Client: The target is a saposin B-type domain-containing protein from Elapidae, possibly just one domain of it: PHLVCDICKKVVQLAENMVENNNTEEQIIHQMVNVCYMLPHEVIPQCRDFVNSYGMAVLIMLLDATKPESVCIRFHFCPEDVSLSTSRCSYLFYIFCL

The starting design is an 89-residue minibinder: GLSSSKYTKEELYEIFEKAGGDIEELLEVFEAAAENGNEKTLEELLKVFKELAKKFPKGSEKKAEYTEAAASIQVVLYHVRQRKAAQQQ

Predicted complex (target, then binder):
Amino acid sequence: PHLVCDICKKVVQLAENMVENNNTEEQIIHQMVNVCYMLPHEVIPQCRDFVNSYGMAVLIMLLDATKPESVCIRFHFCPEDVSLSTSRCSYLFYIFCL
Amino acid sequence: GLSSSKYTKEELYEIFEKAGGDIEELLEVFEAAAENGNEKTLEELLKVFKELAKKFPKGSEKKAEYTEAAASIQVVLYHVRQRKAAQQQ
């Protein structure tokens, strides 16, 4: 949970920066994998699994949203901020609630 | 329902339009496709929601709704593909 949160934040930060620099979706997904190799060796497999599982979904959300922190919270990789008080399960969260 | 049915993008748009823009039926198709591992229908649904999201300005409720649906479908596609790869070993 804490580790996956940190991975999510790093991937989202990279993706947001690359969107700002007009990189293509394919370029961004490719670079998300490369971020994993900047992490300690024992967490690289978890990071690669995260990118494979959620990388495109993260990108889809970032292209239409302005708050990268919200992405990681909506996927429940990171704990909810006190400013986010909705109890409503988003459709993505609903799928994982099952 | 016909849980093994494969839907084209045109058929999914017809469902969306007949529902007056309510995505409940499309989400039911999504759930069935996810359960059955129907990658083709999931891919078609993804195209529909991505296209729908593009029609609305950033910050609108409709864009957020369609974008979240597209993101959810992408995650499910990954898991369906993983399940299929594991079964083929």

What is the site like?

Consultant: It combines a helical face, including the target's I60, M61 and D64, with an aromatic-rich stretch from Y91 to F96. The starting design has no reliable placement on the target, so no contacts can be assigned. All structures and outcomes here come from computed predictions, not measurements.

Client: Would E68H, in the binder's fourth helix, leave binding unaffected?

Consultant: No, predicted binding drops. The binder remains unplaced, so contacts offer no explanation.

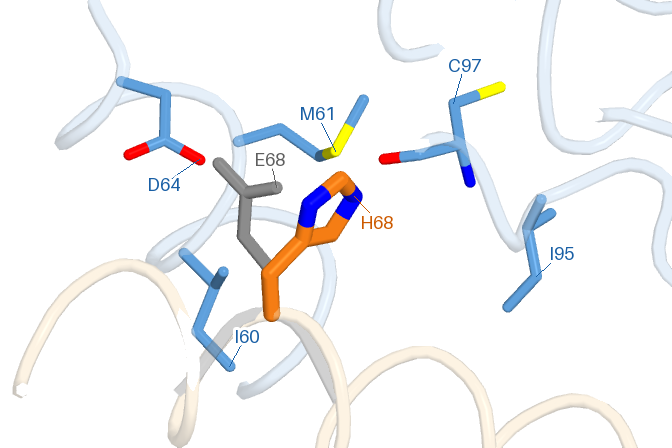
E68H near target I60, M61 and D64, old binder overlaid on the new pose, with the old side chain gray, the new orange and target residues blue. Each close-up shows one of several predicted models, with close polar atoms joined by dashes; a bond that most other predictions lack is treated as absent in the text.

Client: Does K63N+V75D, in the same helix, bind better?

Consultant: No, it is predicted to be worse, again without a trustworthy pose.

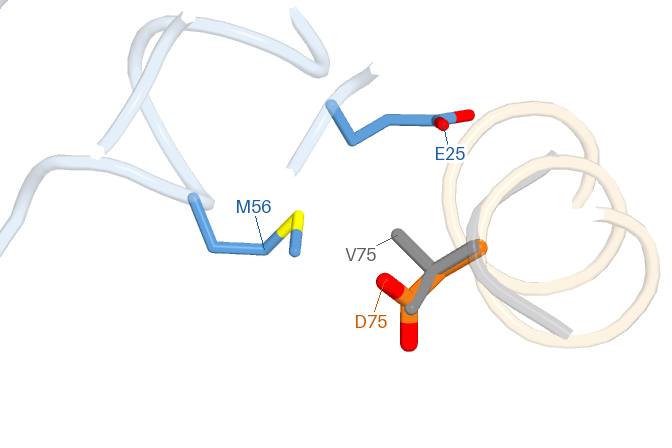
V75D near target E25 and M56, old binder overlaid on the new pose.

Client: How does K58Q+A70F, in a loop and helix 4, compare?

Consultant: Modelled binding is weaker than the start's, and placement stays uncertain.

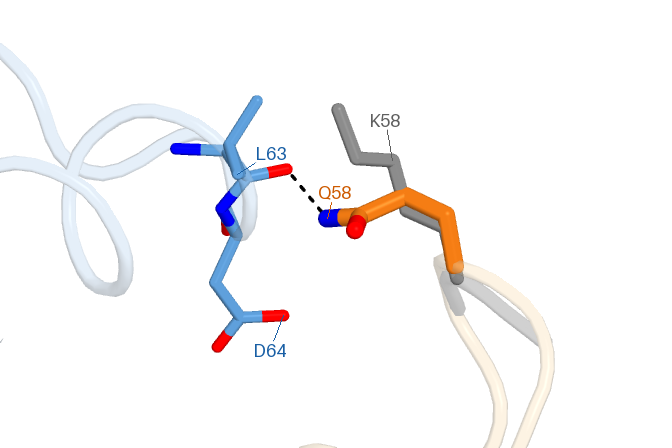
K58Q near target L63 and D64, old binder overlaid on the new pose.

Client: Would K50P+S72T, in helices 3 and 4, leave binding unchanged?

Consultant: No, predicted binding falls, with no dependable pose. Proline may disrupt helix 3, but its effect isn't isolated.

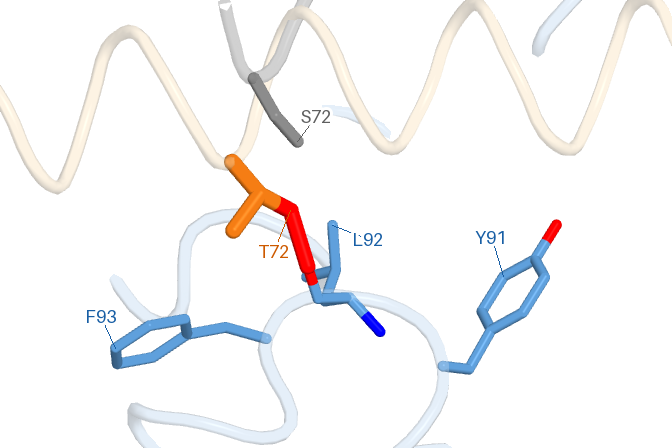
S72T near target Y91, L92 and F93.

Client: Is binding better with E11A+E31R, in helices 1 and 2?

Consultant: No, it is predicted to be about the same, and the binder is still unsettled.

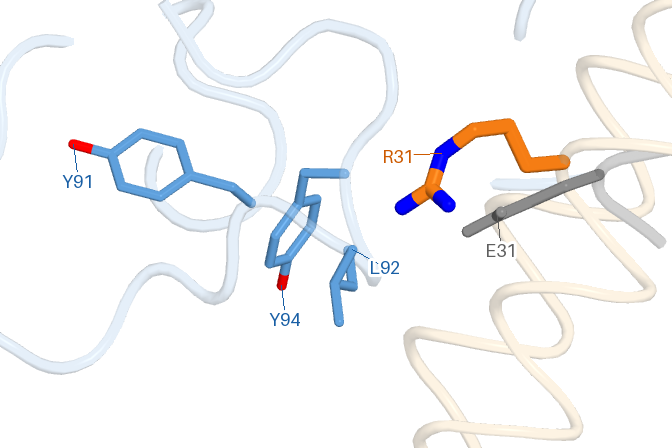
E31R near target Y91, L92 and Y94.

Client: Describe how K63Y+T67W, adding aromatics to helix 4, compares.

Consultant: It is expected to bind more weakly than the start. No credible interface emerges to show why.

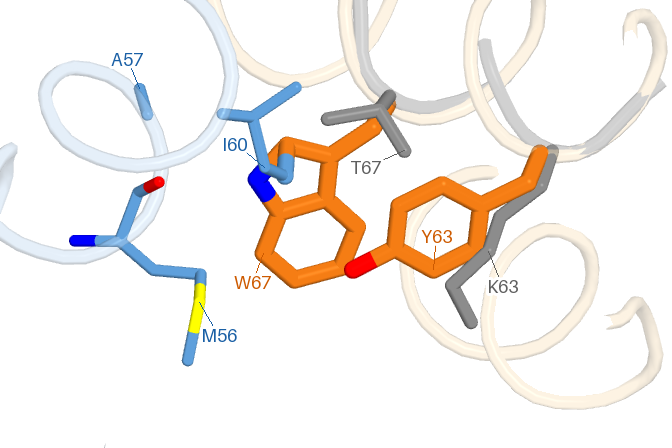
K63Y+T67W near target M56, A57 and I60, old binder overlaid on the new pose.

Client: Would K50R, in helix 3, leave binding unaffected?

Consultant: No, predicted binding rises, and the binder now has a defined pose. R50 forms a salt bridge with target E25 and rests against target I60. Lysine is also positive, so arginine's reach and broader hydrogen-bonding group probably matter. This becomes the best design so far.

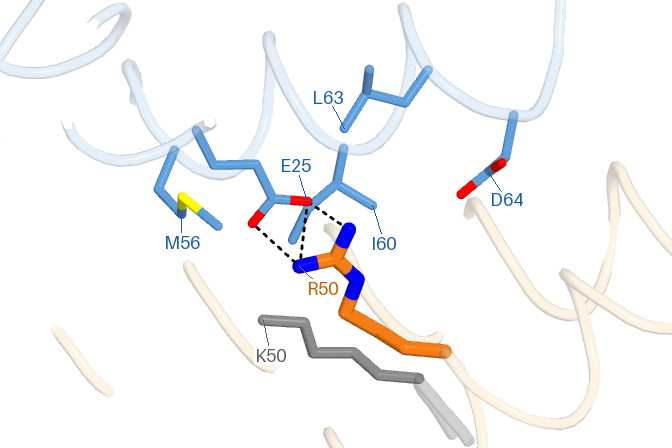
K50R near target E25, I60 and D64.

Client: Building on that, R50T+T67V replaces the arginine and a helix 4 threonine touching target I60, M61 and D64. Is it better?

Consultant: No, it is predicted to be far worse, and the reliable pose disappears. Threonine cannot replace the salt bridge, a plausible cause, though valine may contribute.

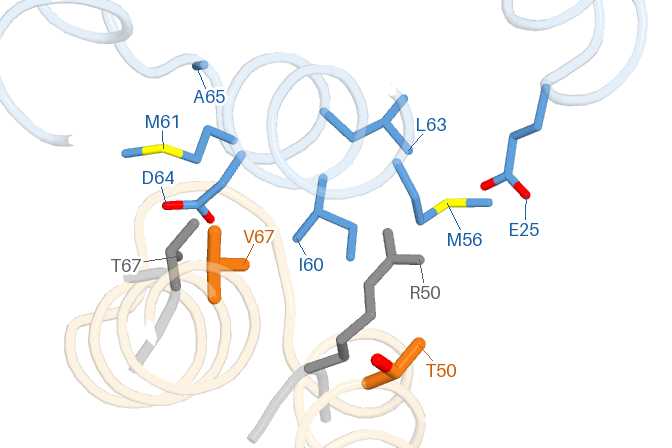
R50T+T67V near target E25, I60, M61 and D64.

Client: How does T67V alone compare, replacing that same threonine?

Consultant: Modelled binding is weaker than in the best design so far. V67 keeps target I60 and M61 but loses target D64, as does binder K63. Threonine's hydroxyl probably suits this acidic edge better than a methyl. The pose survives, suggesting that R50T deepens the previous variant's loss.

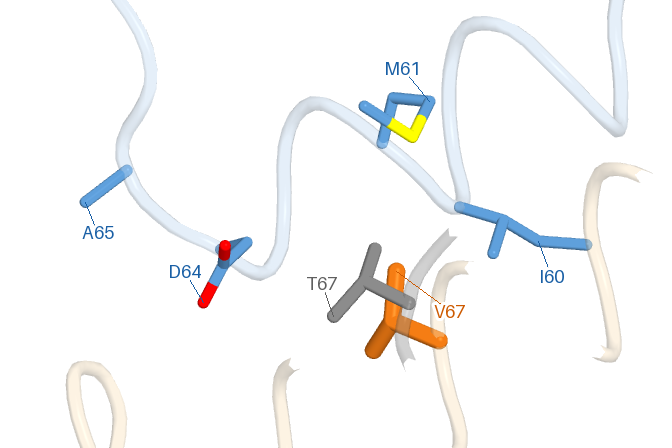
T67V near target I60, M61, D64 and A65.

Client: L46, in helix 3, grazes target I60, while Q74, in helix 4, lies against target M56, A57 and I60. Would L46V+Q74T leave binding unaffected?

Consultant: Yes, essentially, in the predictions. V46 loses touch and T74 keeps only target M56, but binder A71 gains target I60, perhaps compensating. Neither substitution is kept.

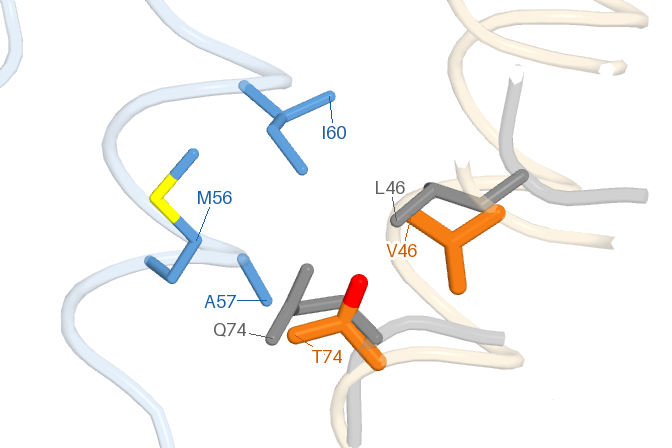
L46V+Q74T near target M56, A57 and I60.

Client: Neither E28, in helix 2, nor A64, in helix 4, steadily contacts the target. Does E28R+A64L bind better?

Consultant: Yes, it is predicted to. L64 reaches target R74, and binder K58 gains target D64 and A65, while R28 makes no lasting contact. Leucine plausibly fills space alanine leaves empty, though the charge reversal could also help. Both carry forward.

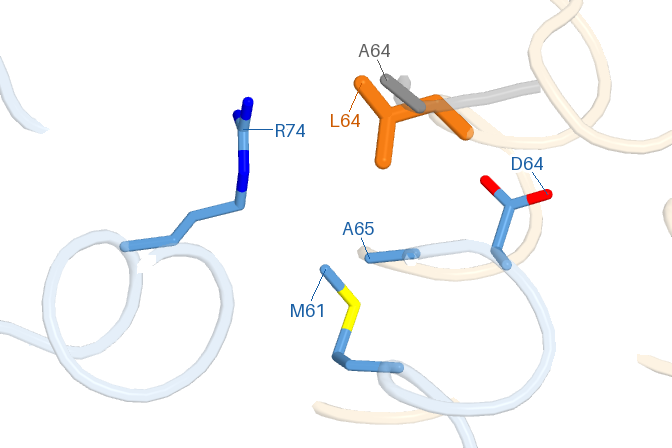
A64L near target M61, D64, A65 and R74.

Client: In helix 2, E24 has no steady partner and L27 touches target Y91. How does E24Q+L27F compare?

Consultant: Predicted binding is weaker than in the best design so far. Q24 stays clear, and F27 touches target Y91 and Y94, but binder V75 loses target I95. The larger ring may hinder seating elsewhere.

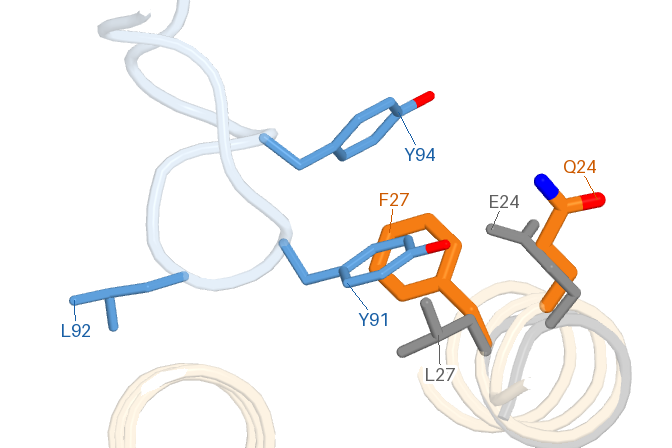
E24Q+L27F near target Y91, L92 and Y94.

Client: L27G+K63R replaces that leucine on target Y91 and a helix 4 lysine against target D64. Is binding unaffected?

Consultant: No, predicted binding rises greatly. R63 keeps that contact and adds a hydrogen bond to target D64's backbone. G27 only brushes target L92, but binder F30 gains target Y91 and L92, and binder I23 gains target F93. Removing bulk may let the aromatic loop nestle closer, although the credit cannot be divided. Both join the best design so far.

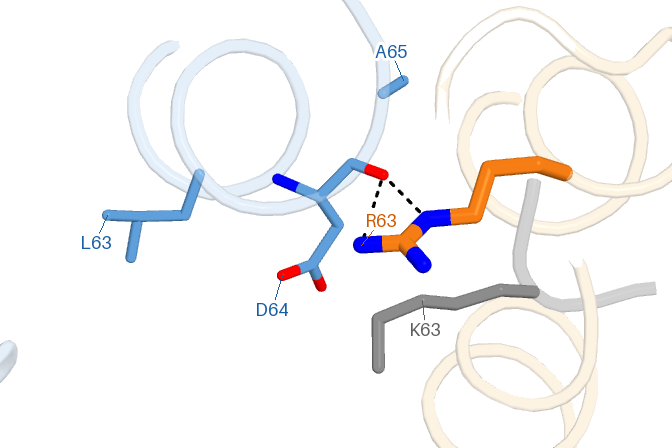
K63R near target L63, D64 and A65.

Client: F49, in helix 3, touches target L92, and A69, in helix 4, touches target L92 and F93. Is F49L+A69Y better?

Consultant: No, modelled binding is worse. L49 loses contact, Y69 meets target Y91 instead, and binder E65 loses its salt bridge to target R88. Tyrosine may crowd the loop while leucine falls short of it.

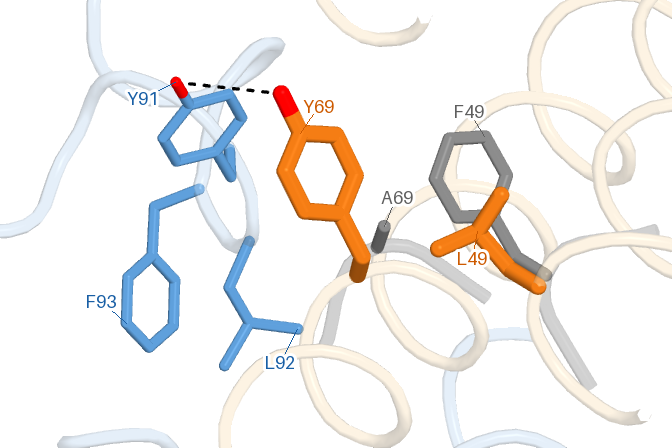
F49L+A69Y near target Y91, L92 and F93.

Client: F30, in helix 2, contacts target Y91 and L92. E68 lies against target M61, F93 and F96 and forms a salt bridge with target R74. How does F30Y+E68A compare?

Consultant: It is expected to bind far more weakly than the best design so far. Y30 loses contact, and A68 just skims target M61. Alanine gives up both charge and packing, and tyrosine's hydroxyl may suit the greasy contact poorly. Either could dominate.

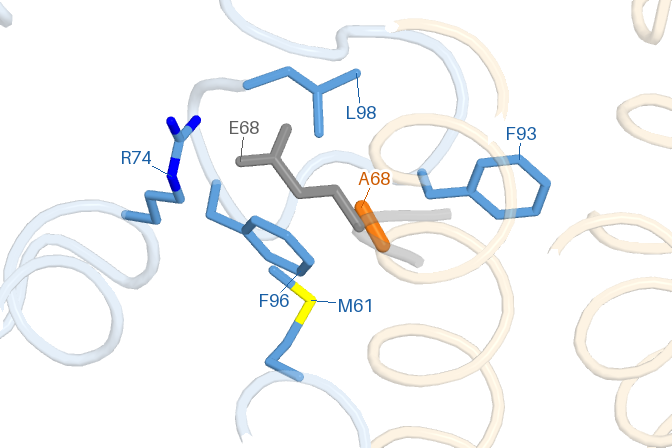
E68A near target M61, R74, F93 and F96.

Client: E31 touches target Y91, while E65, in helix 4, pairs with target R88 and touches target F93. Would E31K+E65Q leave binding unchanged?

Consultant: No, predicted binding drops sharply, and the pose shifts. K31 loses contact, Q65 merely grazes target I95, and binder F30 moves to target F93 and F96. Losing the salt bridge may unmoor the loop, though E31K could share responsibility.

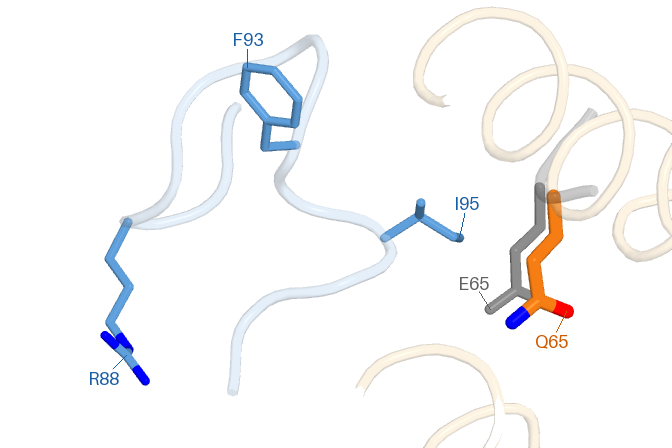
E65Q near target R88, F93 and I95.

Client: In helix 4, S72 hydrogen-bonds to target L92's backbone and V75 touches target Y54. Does S72Y+V75I bind better?

Consultant: No, the prediction is worse. Y72 meets target F93 and I95, and I75 adds target A57, but the hydrogen bond goes, and binder F30 and E31 lose the aromatic loop. The added bulk probably displaces it.

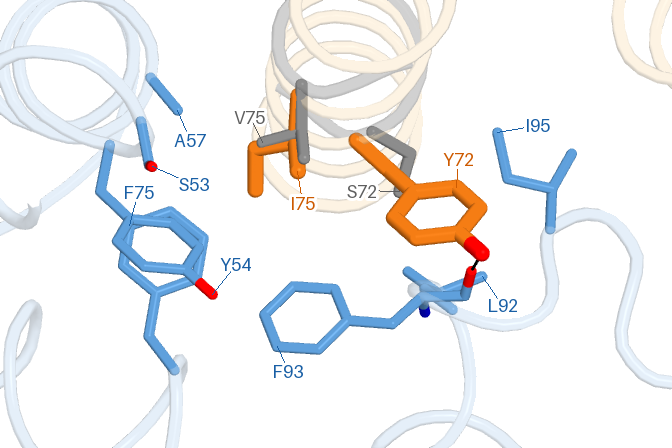
S72Y+V75I near target Y54, A57, L92, F93 and I95.

Client: E31V+R63Y replaces the glutamate on target Y91 and the arginine bonded to target D64's backbone. How does it compare?

Consultant: Predicted binding is far weaker than in the best design so far, with no dependable pose left. Tyrosine probably cannot reproduce arginine's hold on this acidic spot, but E31V's share is unknown.

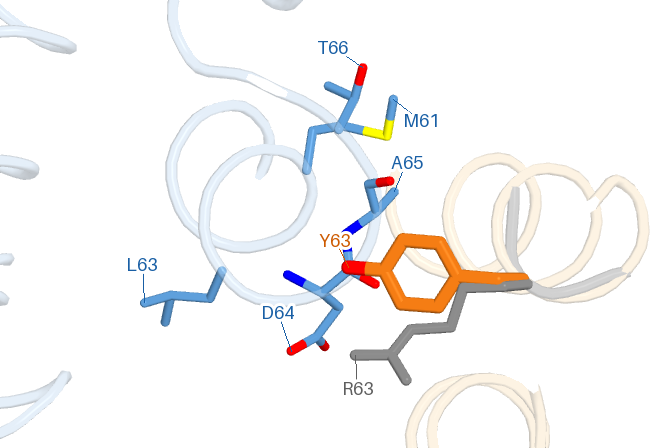
R63Y near target L63, D64 and A65, with the variant overlaid on the earlier design's pose.

Client: A34, in helix 2, touches target Y91, and Y78, in helix 4, touches target N52 and S53. Would A34G+Y78V leave binding unaffected?

Consultant: Yes, predicted binding is essentially unchanged. G34 loses contact and V78 only brushes the same partners, suggesting these contacts contribute little. Neither substitution is kept.

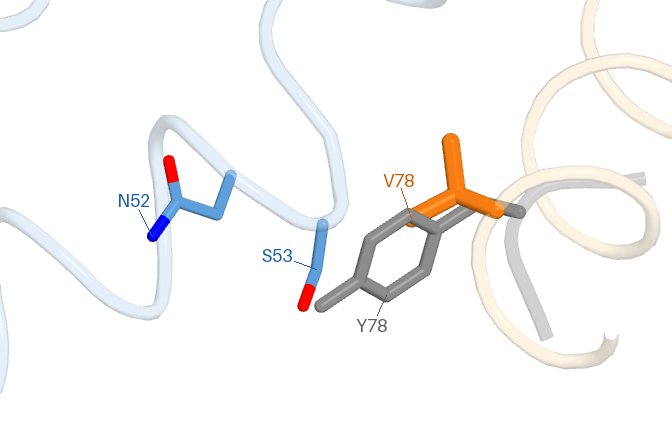
Y78V near target N52 and S53.

Client: Which design is best overall?

Consultant: The one with L27G+E28R+K50R+K63R+A64L, which has a confident modelled interface and is predicted to bind far better than the start: GLSSSKYTKEELYEIFEKAGGDIEELGRVFEAAAENGNEKTLEELLKVFRELAKKFPKGSEKRLEYTEAAASIQVVLYHVRQRKAAQQQ

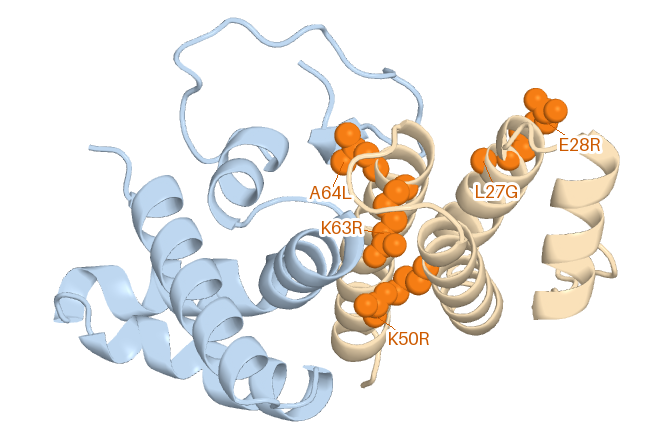
The final complex, target pale blue and binder pale orange, with side chains that differ from the start as orange spheres.

Client: What does this target want from a binder?

Consultant: The predictions favor polar anchors around a snug hydrophobic center. On the helical face, they favor binder R50, which finally forms salt bridges with both target E25 and D64, along with binder R63 at target D64's backbone and a hydroxyl-bearing T67 beside it. Binder L64 and E68 meet target R74, while binder E65 pairs with target R88.

At the aromatic loop, they favor phenylalanines at binder positions 30 and 49, little bulk at 27 and 69, and a small hydrogen-bonding serine at 72. Binder positions 34, 46, 74 and 78 appear to tolerate smaller side chains.

The predictions argue against removing the anchoring charges or adding large rings at 27, 63, 69 or 72. Only the preferences at 50 and 67 rest on single substitutions in a defined pose; the others are inferred from paired changes.